The target is Calpain-7 from Paramuricea clavata.

Target sequence: MVDIQSLCDDGRKFATEAVKYDEAGDIEQAIFFYSEASDALLKAWSVDNSLNIRSKVENYIARAEELYQHKGNDSVKKPLKSSQQVGDSTSFLFII

Starting nanobody binder, numbered sequentially along the chain: EVQLVESGGGLVQAGGSLRLSCVASGITISGRYMAWYRQPPGNERDWVATISNRSTYYADSVKGRFTVSRDNAKNTLYLQMNSLEPEDTATYYCWDYRSGIWGQGTLVTVSS

Predicted starting complex, target first:
């Protein structure tokens, strides 16, 4: 049986790691953790589509794709947002 | 410029099948997260399916009936819809997560 809360918790944890590596300029780790966060949330959303996580899913995927485009390029140093607290879906922009 | 053009919609009888196509230009879709959404008449856009570089994900209401896939050589995303129900009636949209671009939509009407 799928545990939606556990998937959401994983998504939050992976997103926290992703932002940390993104801010540190570790593009490969940032991509990995944004992708893991997205996949966990997509699984949760597959079970309960009423979850208010659409913006998080879209933003984490968008950032992972942006970083992938620049993979191996040391000039990619613009994390979406540094040191902001993760809030609701509308506050995602301050972390990214 | 990114453009997504959906096609393949139409009127179909309940229990029938349709395959929707989304032809992309300005991007290469291989390995890229993309999605299908749908907007039933008078309602909000609902998530249907996402395809990533590694996996596919489906809303519970379409699991086992719909399959998202892509043909990298044709730069085209597909949605195979089987066992259609009247509740599947909606305008179907292709979505590119990176660019945030929607297609213009293709209407699917499922009659009972």
């Amino acid at each position: 049986m799928v545990d939606i809360q556990s998937l959401c918790d994983d998504g939050r944890k992976f997103a926290t790691e992703a932002v940390k590596y993104d801010e540190a300029g570790d593009i490969e780790q940032a991509i990995f953790f944004y992708s893991e966060a997205s996949d966990a949330l997509l699984k949760a959303w597959s079970v309960d589509n009423s979850l208010n996580i659409r913006s998080k899913v879209e933003n984490y995927i968008a950032r992972a794709e942006e970083l992938y485009q620049h993979k191996g390029n040391d000039s990619v140093k613009k994390p979406l947002k540094s040191s902001q607290q993760v809030g609701d879906s509308t506050s995602f922009l301050f972390i990214i | 410029e990114v453009q997504l053009v959906e096609s393949g919609g139409g009127l179909v009888q309940a229990g029938g099948s349709l395959r929707l196509s989304c032809v992309a230009s300005g991007i290469t879709i291989s390995g890229r997260y993309m999605a299908w959404y749908r907007q039933p008449p008078g309602n909000e856009r609902d998530w249907v399916a996402t395809i990533s570089n590694r996996s596919t994900y489906y809303a519970d209401s379409v699991k086992g009936r719909f399959t998202v896939s892509r043909d990298n050589a044709k730069n085209t995303l597909y949605l195979q819809m089987n066992s259609l129900e009247p509740e599947d009636t909606a305008t179907y949209y292709c979505w590119d997560y990176r660019s945030g671009i929607w297609g213009q939509g293709t209407l699917v009407t499922v009659s009972s």

All structures and changes in binding described here are computed predictions, not measurements.

## Mutant 1

What does R54S, in the binder's CDR2, do to the starting design?

Result: It ranks lower. R54 forms salt bridges with the target's E36 and D39, while the serine mutant has no reliable modelled pose. A short, neutral side chain probably cannot replace arginine at this acidic patch.

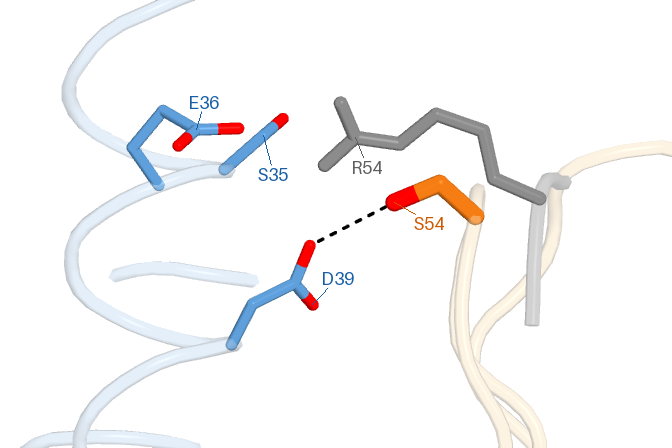
R54S near target S35, E36 and D39, with the old side chain gray, the new one orange and target residues blue. Only one of the repeated predictions is pictured each time, with dashes for its possible hydrogen bonds; some don't hold up in repeat predictions, and the text doesn't count them.

## Mutant 2

How does Y58L, also in CDR2, fare?

Result: It is predicted to be harmless, and the starting design stays the running best. Y58 hydrogen-bonds to target S46 through its backbone, and leucine only grazes that residue. The ring seems to contribute little.

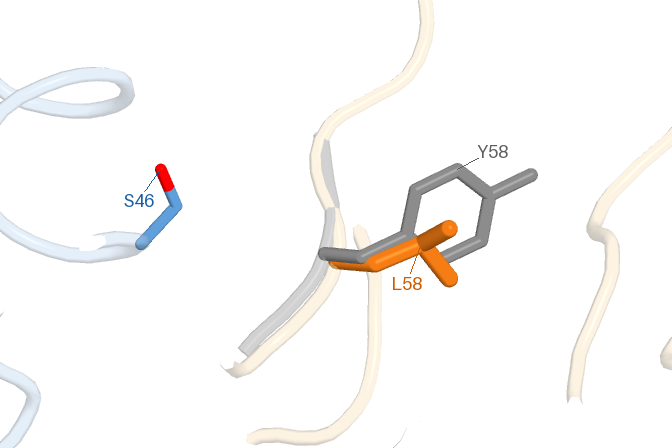
Y58L beside target S46.

## Mutant 3

What follows from W95Y in CDR3?

Result: The mutant ranks higher and becomes the running best. Tryptophan hardly reaches the target's E58, whereas tyrosine packs against it. The smaller ring may settle more easily against the glutamate.

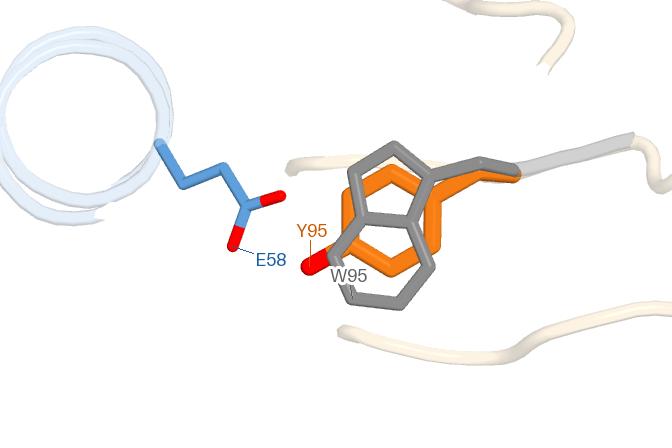
W95Y beside target E58.

## Mutant 4

What happens when N53R is added in CDR2?

Result: The predicted effect is positive, and the edit is kept alongside W95Y. Asparagine has no lasting contact with the target. Arginine forms a salt bridge with target E65 and lies against Y68, suggesting that length and positive charge suit this spot.

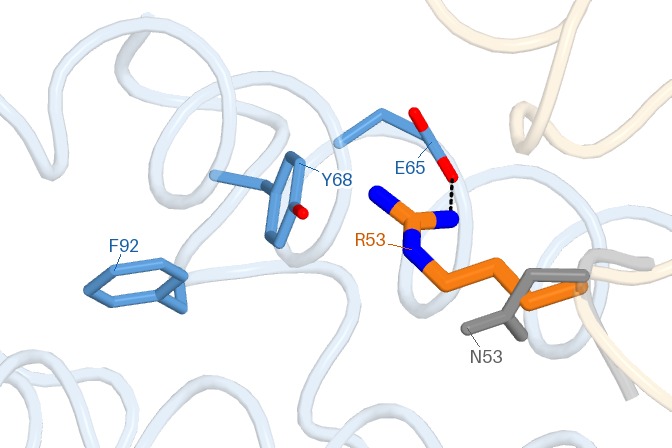
N53R with target E65, Y68 and F92.

## Mutant 5

How does Y33I, in CDR1, compare with the running best?

Result: It ranks far lower. Y33 rests on target I61 and makes a backbone hydrogen bond to E65; with isoleucine, no dependable pose emerges. Hydrophobicity alone apparently cannot stand in for a broad ring.

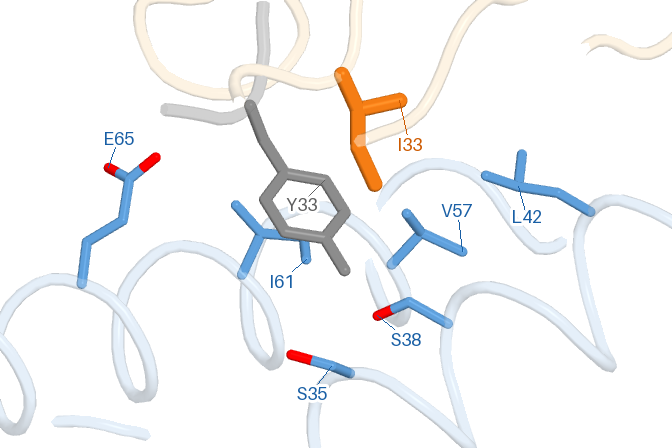
Y33I with target S35, S38, L42, V57, I61 and E65.

## Mutant 6

What about Y33D at the same position?

Result: This edit is predicted to be harmful. Aspartate keeps the I61 contact and backbone bond and packs against target E65, but brings like charges together there. Binder R54 gains contacts with target S35, while binder Y57 loses target K43. Repulsion and the missing ring are plausible causes.

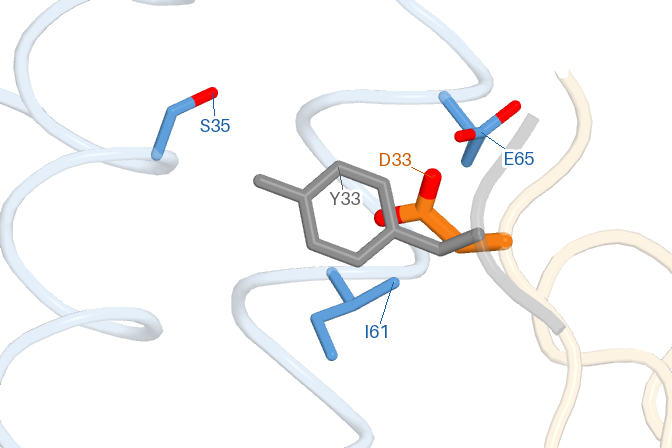
Y33D with target S35, I61 and E65.

## Mutant 7

What is the effect of R53K in CDR2?

Result: It ranks about level, so arginine stays. Lysine holds neither the salt bridge to target E65 nor the packing on Y68, so contacts do not explain the tie. Positive charge near this acidic surface may be sufficient.

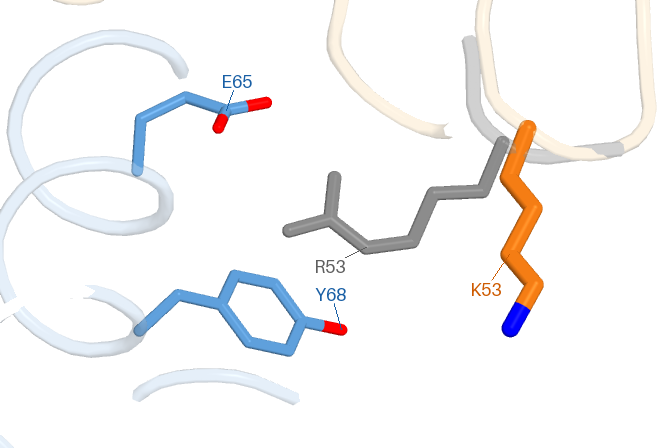
R53K with target E65 and Y68.

## Mutant 8

How does the binder respond to R32Q in CDR1?

Result: The predicted effect is negative. Both side chains merely brush target E65. Elsewhere, binder K63 gains a hydrogen bond to the backbone of target S46, and binder Y95 loses its packing on E58. That loss, or the removal of a positive charge, could be responsible.

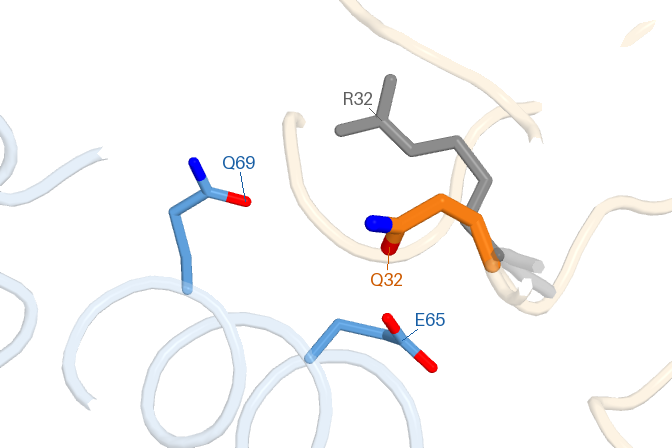
R32Q with target E65 and Q69.

## Mutant 9

What does Y58N do in CDR2?

Result: It is predicted to be harmless and is not carried forward. Tyrosine and asparagine each have only marginal contact with target S46. Binder W102 newly packs against target R54, without evident benefit.

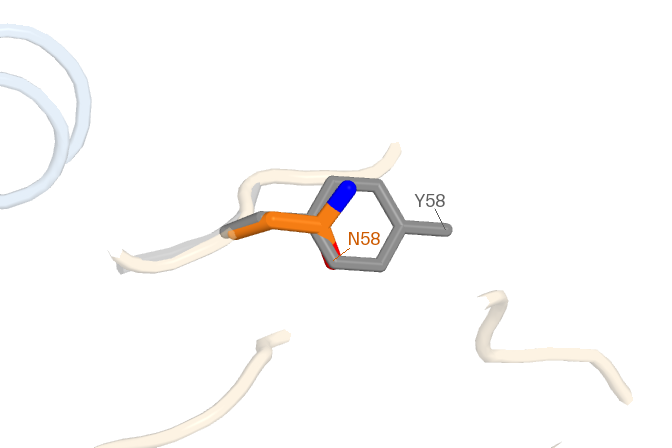
Y58N, with no target residue near enough to draw.

## Mutant 10

Where does T50R, in CDR2, rank?

Result: It ranks much lower. Threonine sits against target L42, and the arginine mutant yields no trustworthy pose. A long, charged side chain probably crowds this hydrophobic spot.

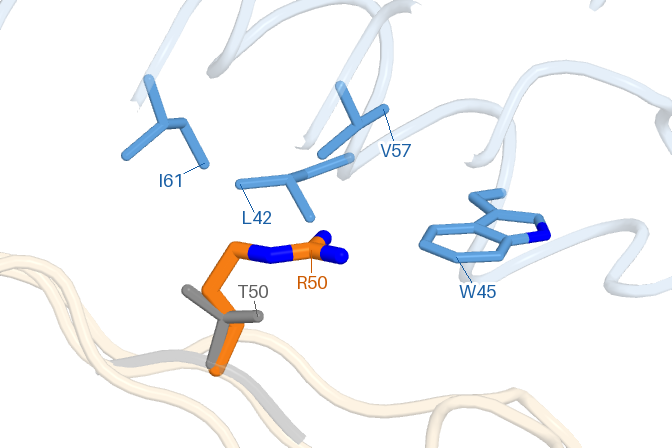
T50R laid onto the earlier design's pose, with target L42, W45, V57 and I61.

## Mutant 11

What comes of A59I in CDR2?

Result: The edit is predicted to be helpful and joins W95Y/N53R in the running best. Alanine scarcely meets target S46 and N49, while isoleucine packs against both. It likely fills space left open at the helix end.

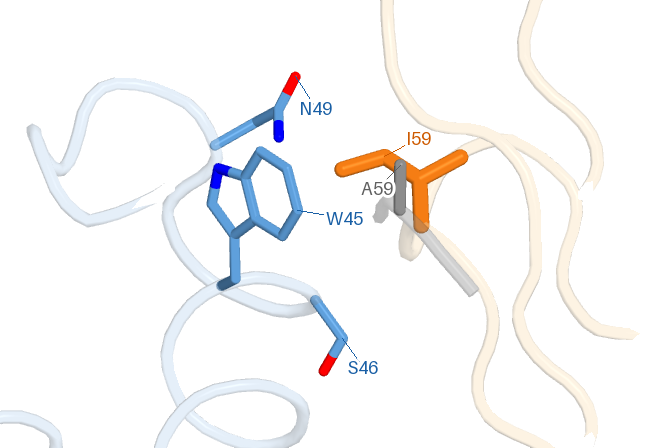
A59I with target W45, S46 and N49.

## Mutant 12

How does R98K, in CDR3, compare?

Result: The predicted effect is neutral, and R98 remains. Arginine packs against target E65 and Q69 and forms a salt bridge with E65. Lysine gives up the bridge but keeps the packing, adds E66 and hydrogen-bonds to Q69, apparently an even trade.

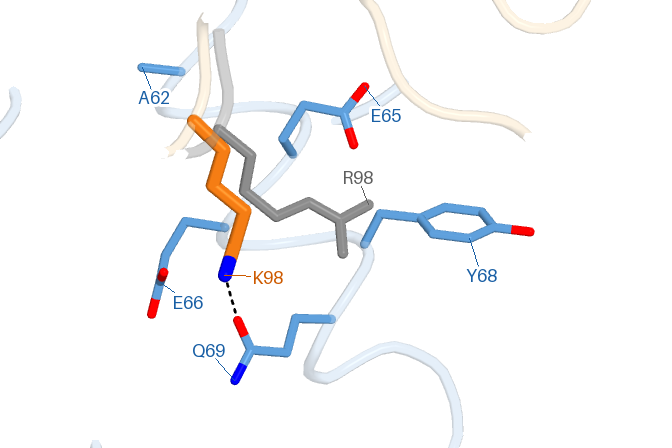
R98K with target A62, E65, E66, Y68 and Q69.

## Mutant 13

What does I59Y do in CDR2?

Result: It ranks lower than the running best. Both residues pack against target S46 and N49, so the contacts leave the drop unexplained. The ring may fit less well than a compact branched chain.

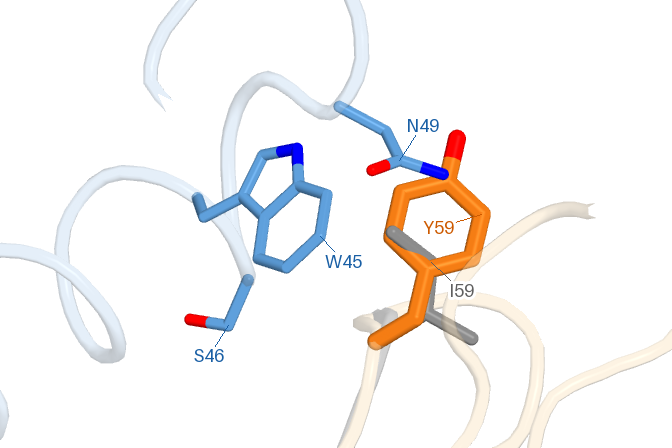
I59Y with target W45, S46 and N49.

## Mutant 14

How does Y33W fare in CDR1?

Result: The predicted effect is strongly positive, making W95Y/N53R/A59I/Y33W the running best. In the preceding design, tyrosine packs against target I61 and E65, with a hydrogen bond to D39 and a backbone bond to E65. Tryptophan loses both bonds but extends the packing to S35 and S38. Covering more surface with a ring seems to outweigh those bonds, consistent with the poorer showing of isoleucine and aspartate.

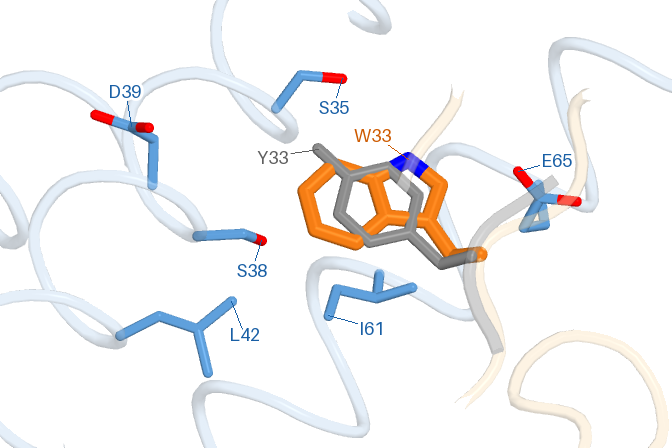
Y33W with target S35, S38, D39, L42, I61 and E65.

## Mutant 15

What is the effect of Y95T in CDR3?

Result: It is predicted to be harmful. Threonine loses tyrosine's packing on target E58 and finds no stable replacement. Binder R32 takes over the salt bridge to target E65 from R98, and binder W33 and Y57 gain contact with target L42 and K43, respectively. Threonine is probably too short, leaving tyrosine the best fit of the three residues tried.

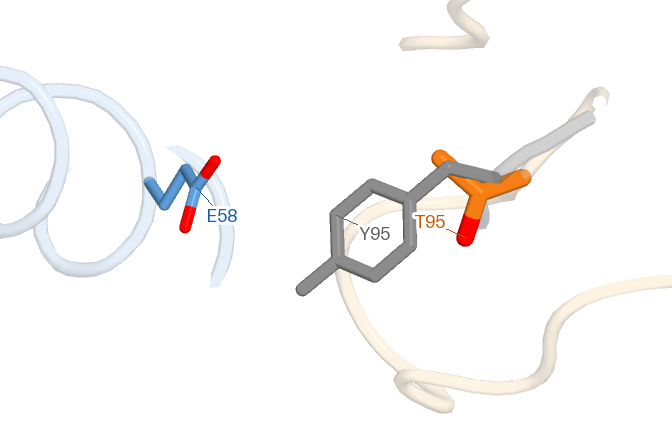
Y95T beside target E58.

## Mutant 16

What happens with T50S in CDR2?

Result: The mutant ranks lower. Without threonine's methyl group, serine makes only glancing contact with target L42. Binder W33 gains L42 and a backbone bond to target E65, but loses S35. Together with T50R, this suggests a snug site needing a small side chain with some nonpolar surface.

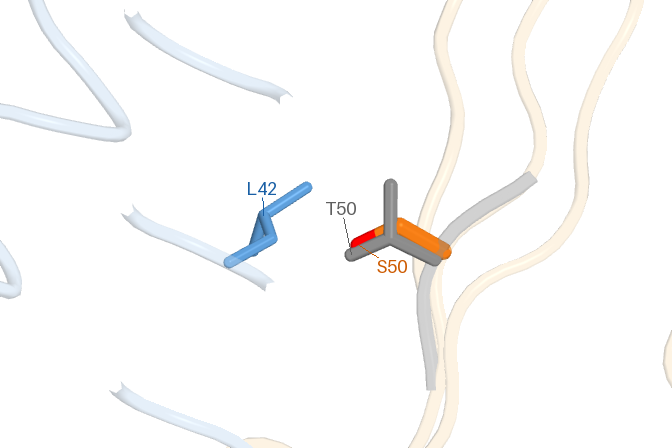
T50S beside target L42.

## Mutant 17

How does Y97V, in CDR3, affect the design?

Result: It is predicted to be very harmful. Tyrosine lies across target E58 and I61, whereas the valine mutant cannot be placed with confidence. Valine is likely too small to span both residues.

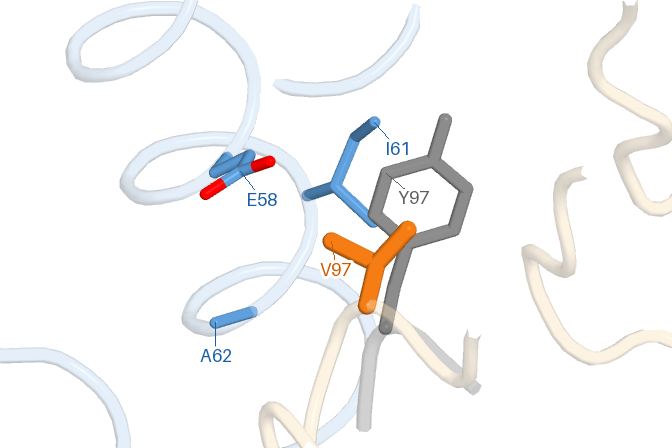
Y97V with target E58, I61 and A62.

## Mutant 18

What does Y58S do in CDR2?

Result: It ranks about the same, and tyrosine is retained. Both residues just skim target S46. With leucine and asparagine also tolerated, this side chain appears to matter little.

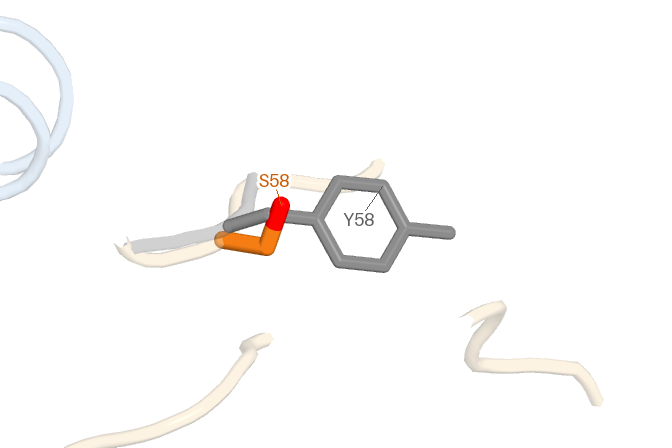
Y58S, with no target residue close enough to show.

## Mutant 19

How does I59N fare in CDR2?

Result: The predicted effect is negative. Asparagine exchanges isoleucine's packing on target S46 and N49 for a hydrogen bond to N49. Close nonpolar packing seems worth more here than that bond.

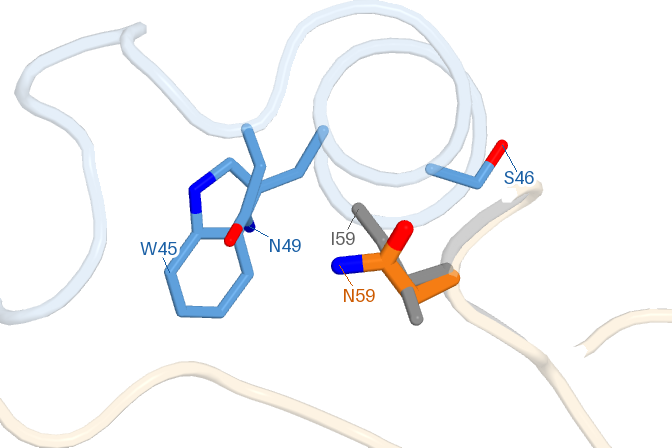
I59N with target W45, S46 and N49.

## The overall best

The best design carries Y33W/N53R/A59I/W95Y. It ranks far higher than the start, and its interface is modelled with confidence.

Final sequence: EVQLVESGGGLVQAGGSLRLSCVASGITISGRWMAWYRQPPGNERDWVATISRRSTYYIDSVKGRFTVSRDNAKNTLYLQMNSLEPEDTATYYCYDYRSGIWGQGTLVTVSS

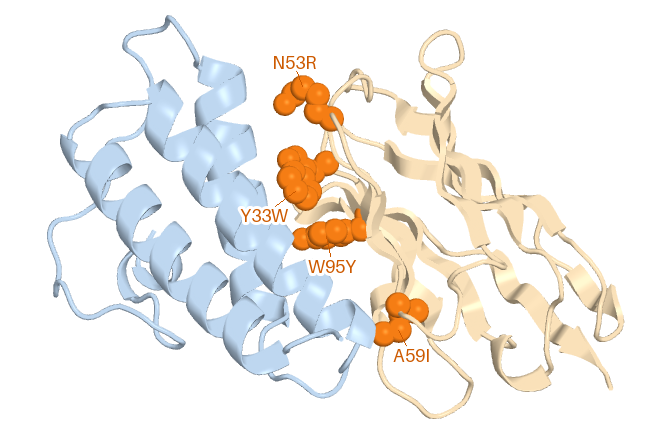
The whole final complex, with the target pale blue, the binder pale orange and side chains that differ from the start as orange spheres.

## What this target wants

The predictions favor aromatic rings against the target's helices: binder W33 over S35, S38, I61 and E65, Y95 on E58, and Y97 across E58 and I61. They also favor a small threonine at binder position 50 against target L42, and a branched isoleucine at 59 against S46 and N49.

Positive charge appears to suit the acidic surface. Binder R54 pairs with target E36, arginine or lysine serves at 53 and 98, and arginine outranks glutamine at 32. Position 58 accepts every substitution tried.

Binder Y37, R45, W47, Y57 and D60 also contact the target, with W47 packing against L42, W45 and S46, but no edit tests them.

The predictions argue against shrinking the rings at binder positions 33, 95 and 97, placing an acid near target E65, or removing the charge at 32 or 54. They likewise disfavor arginine or serine at 50, and tyrosine or asparagine at 59.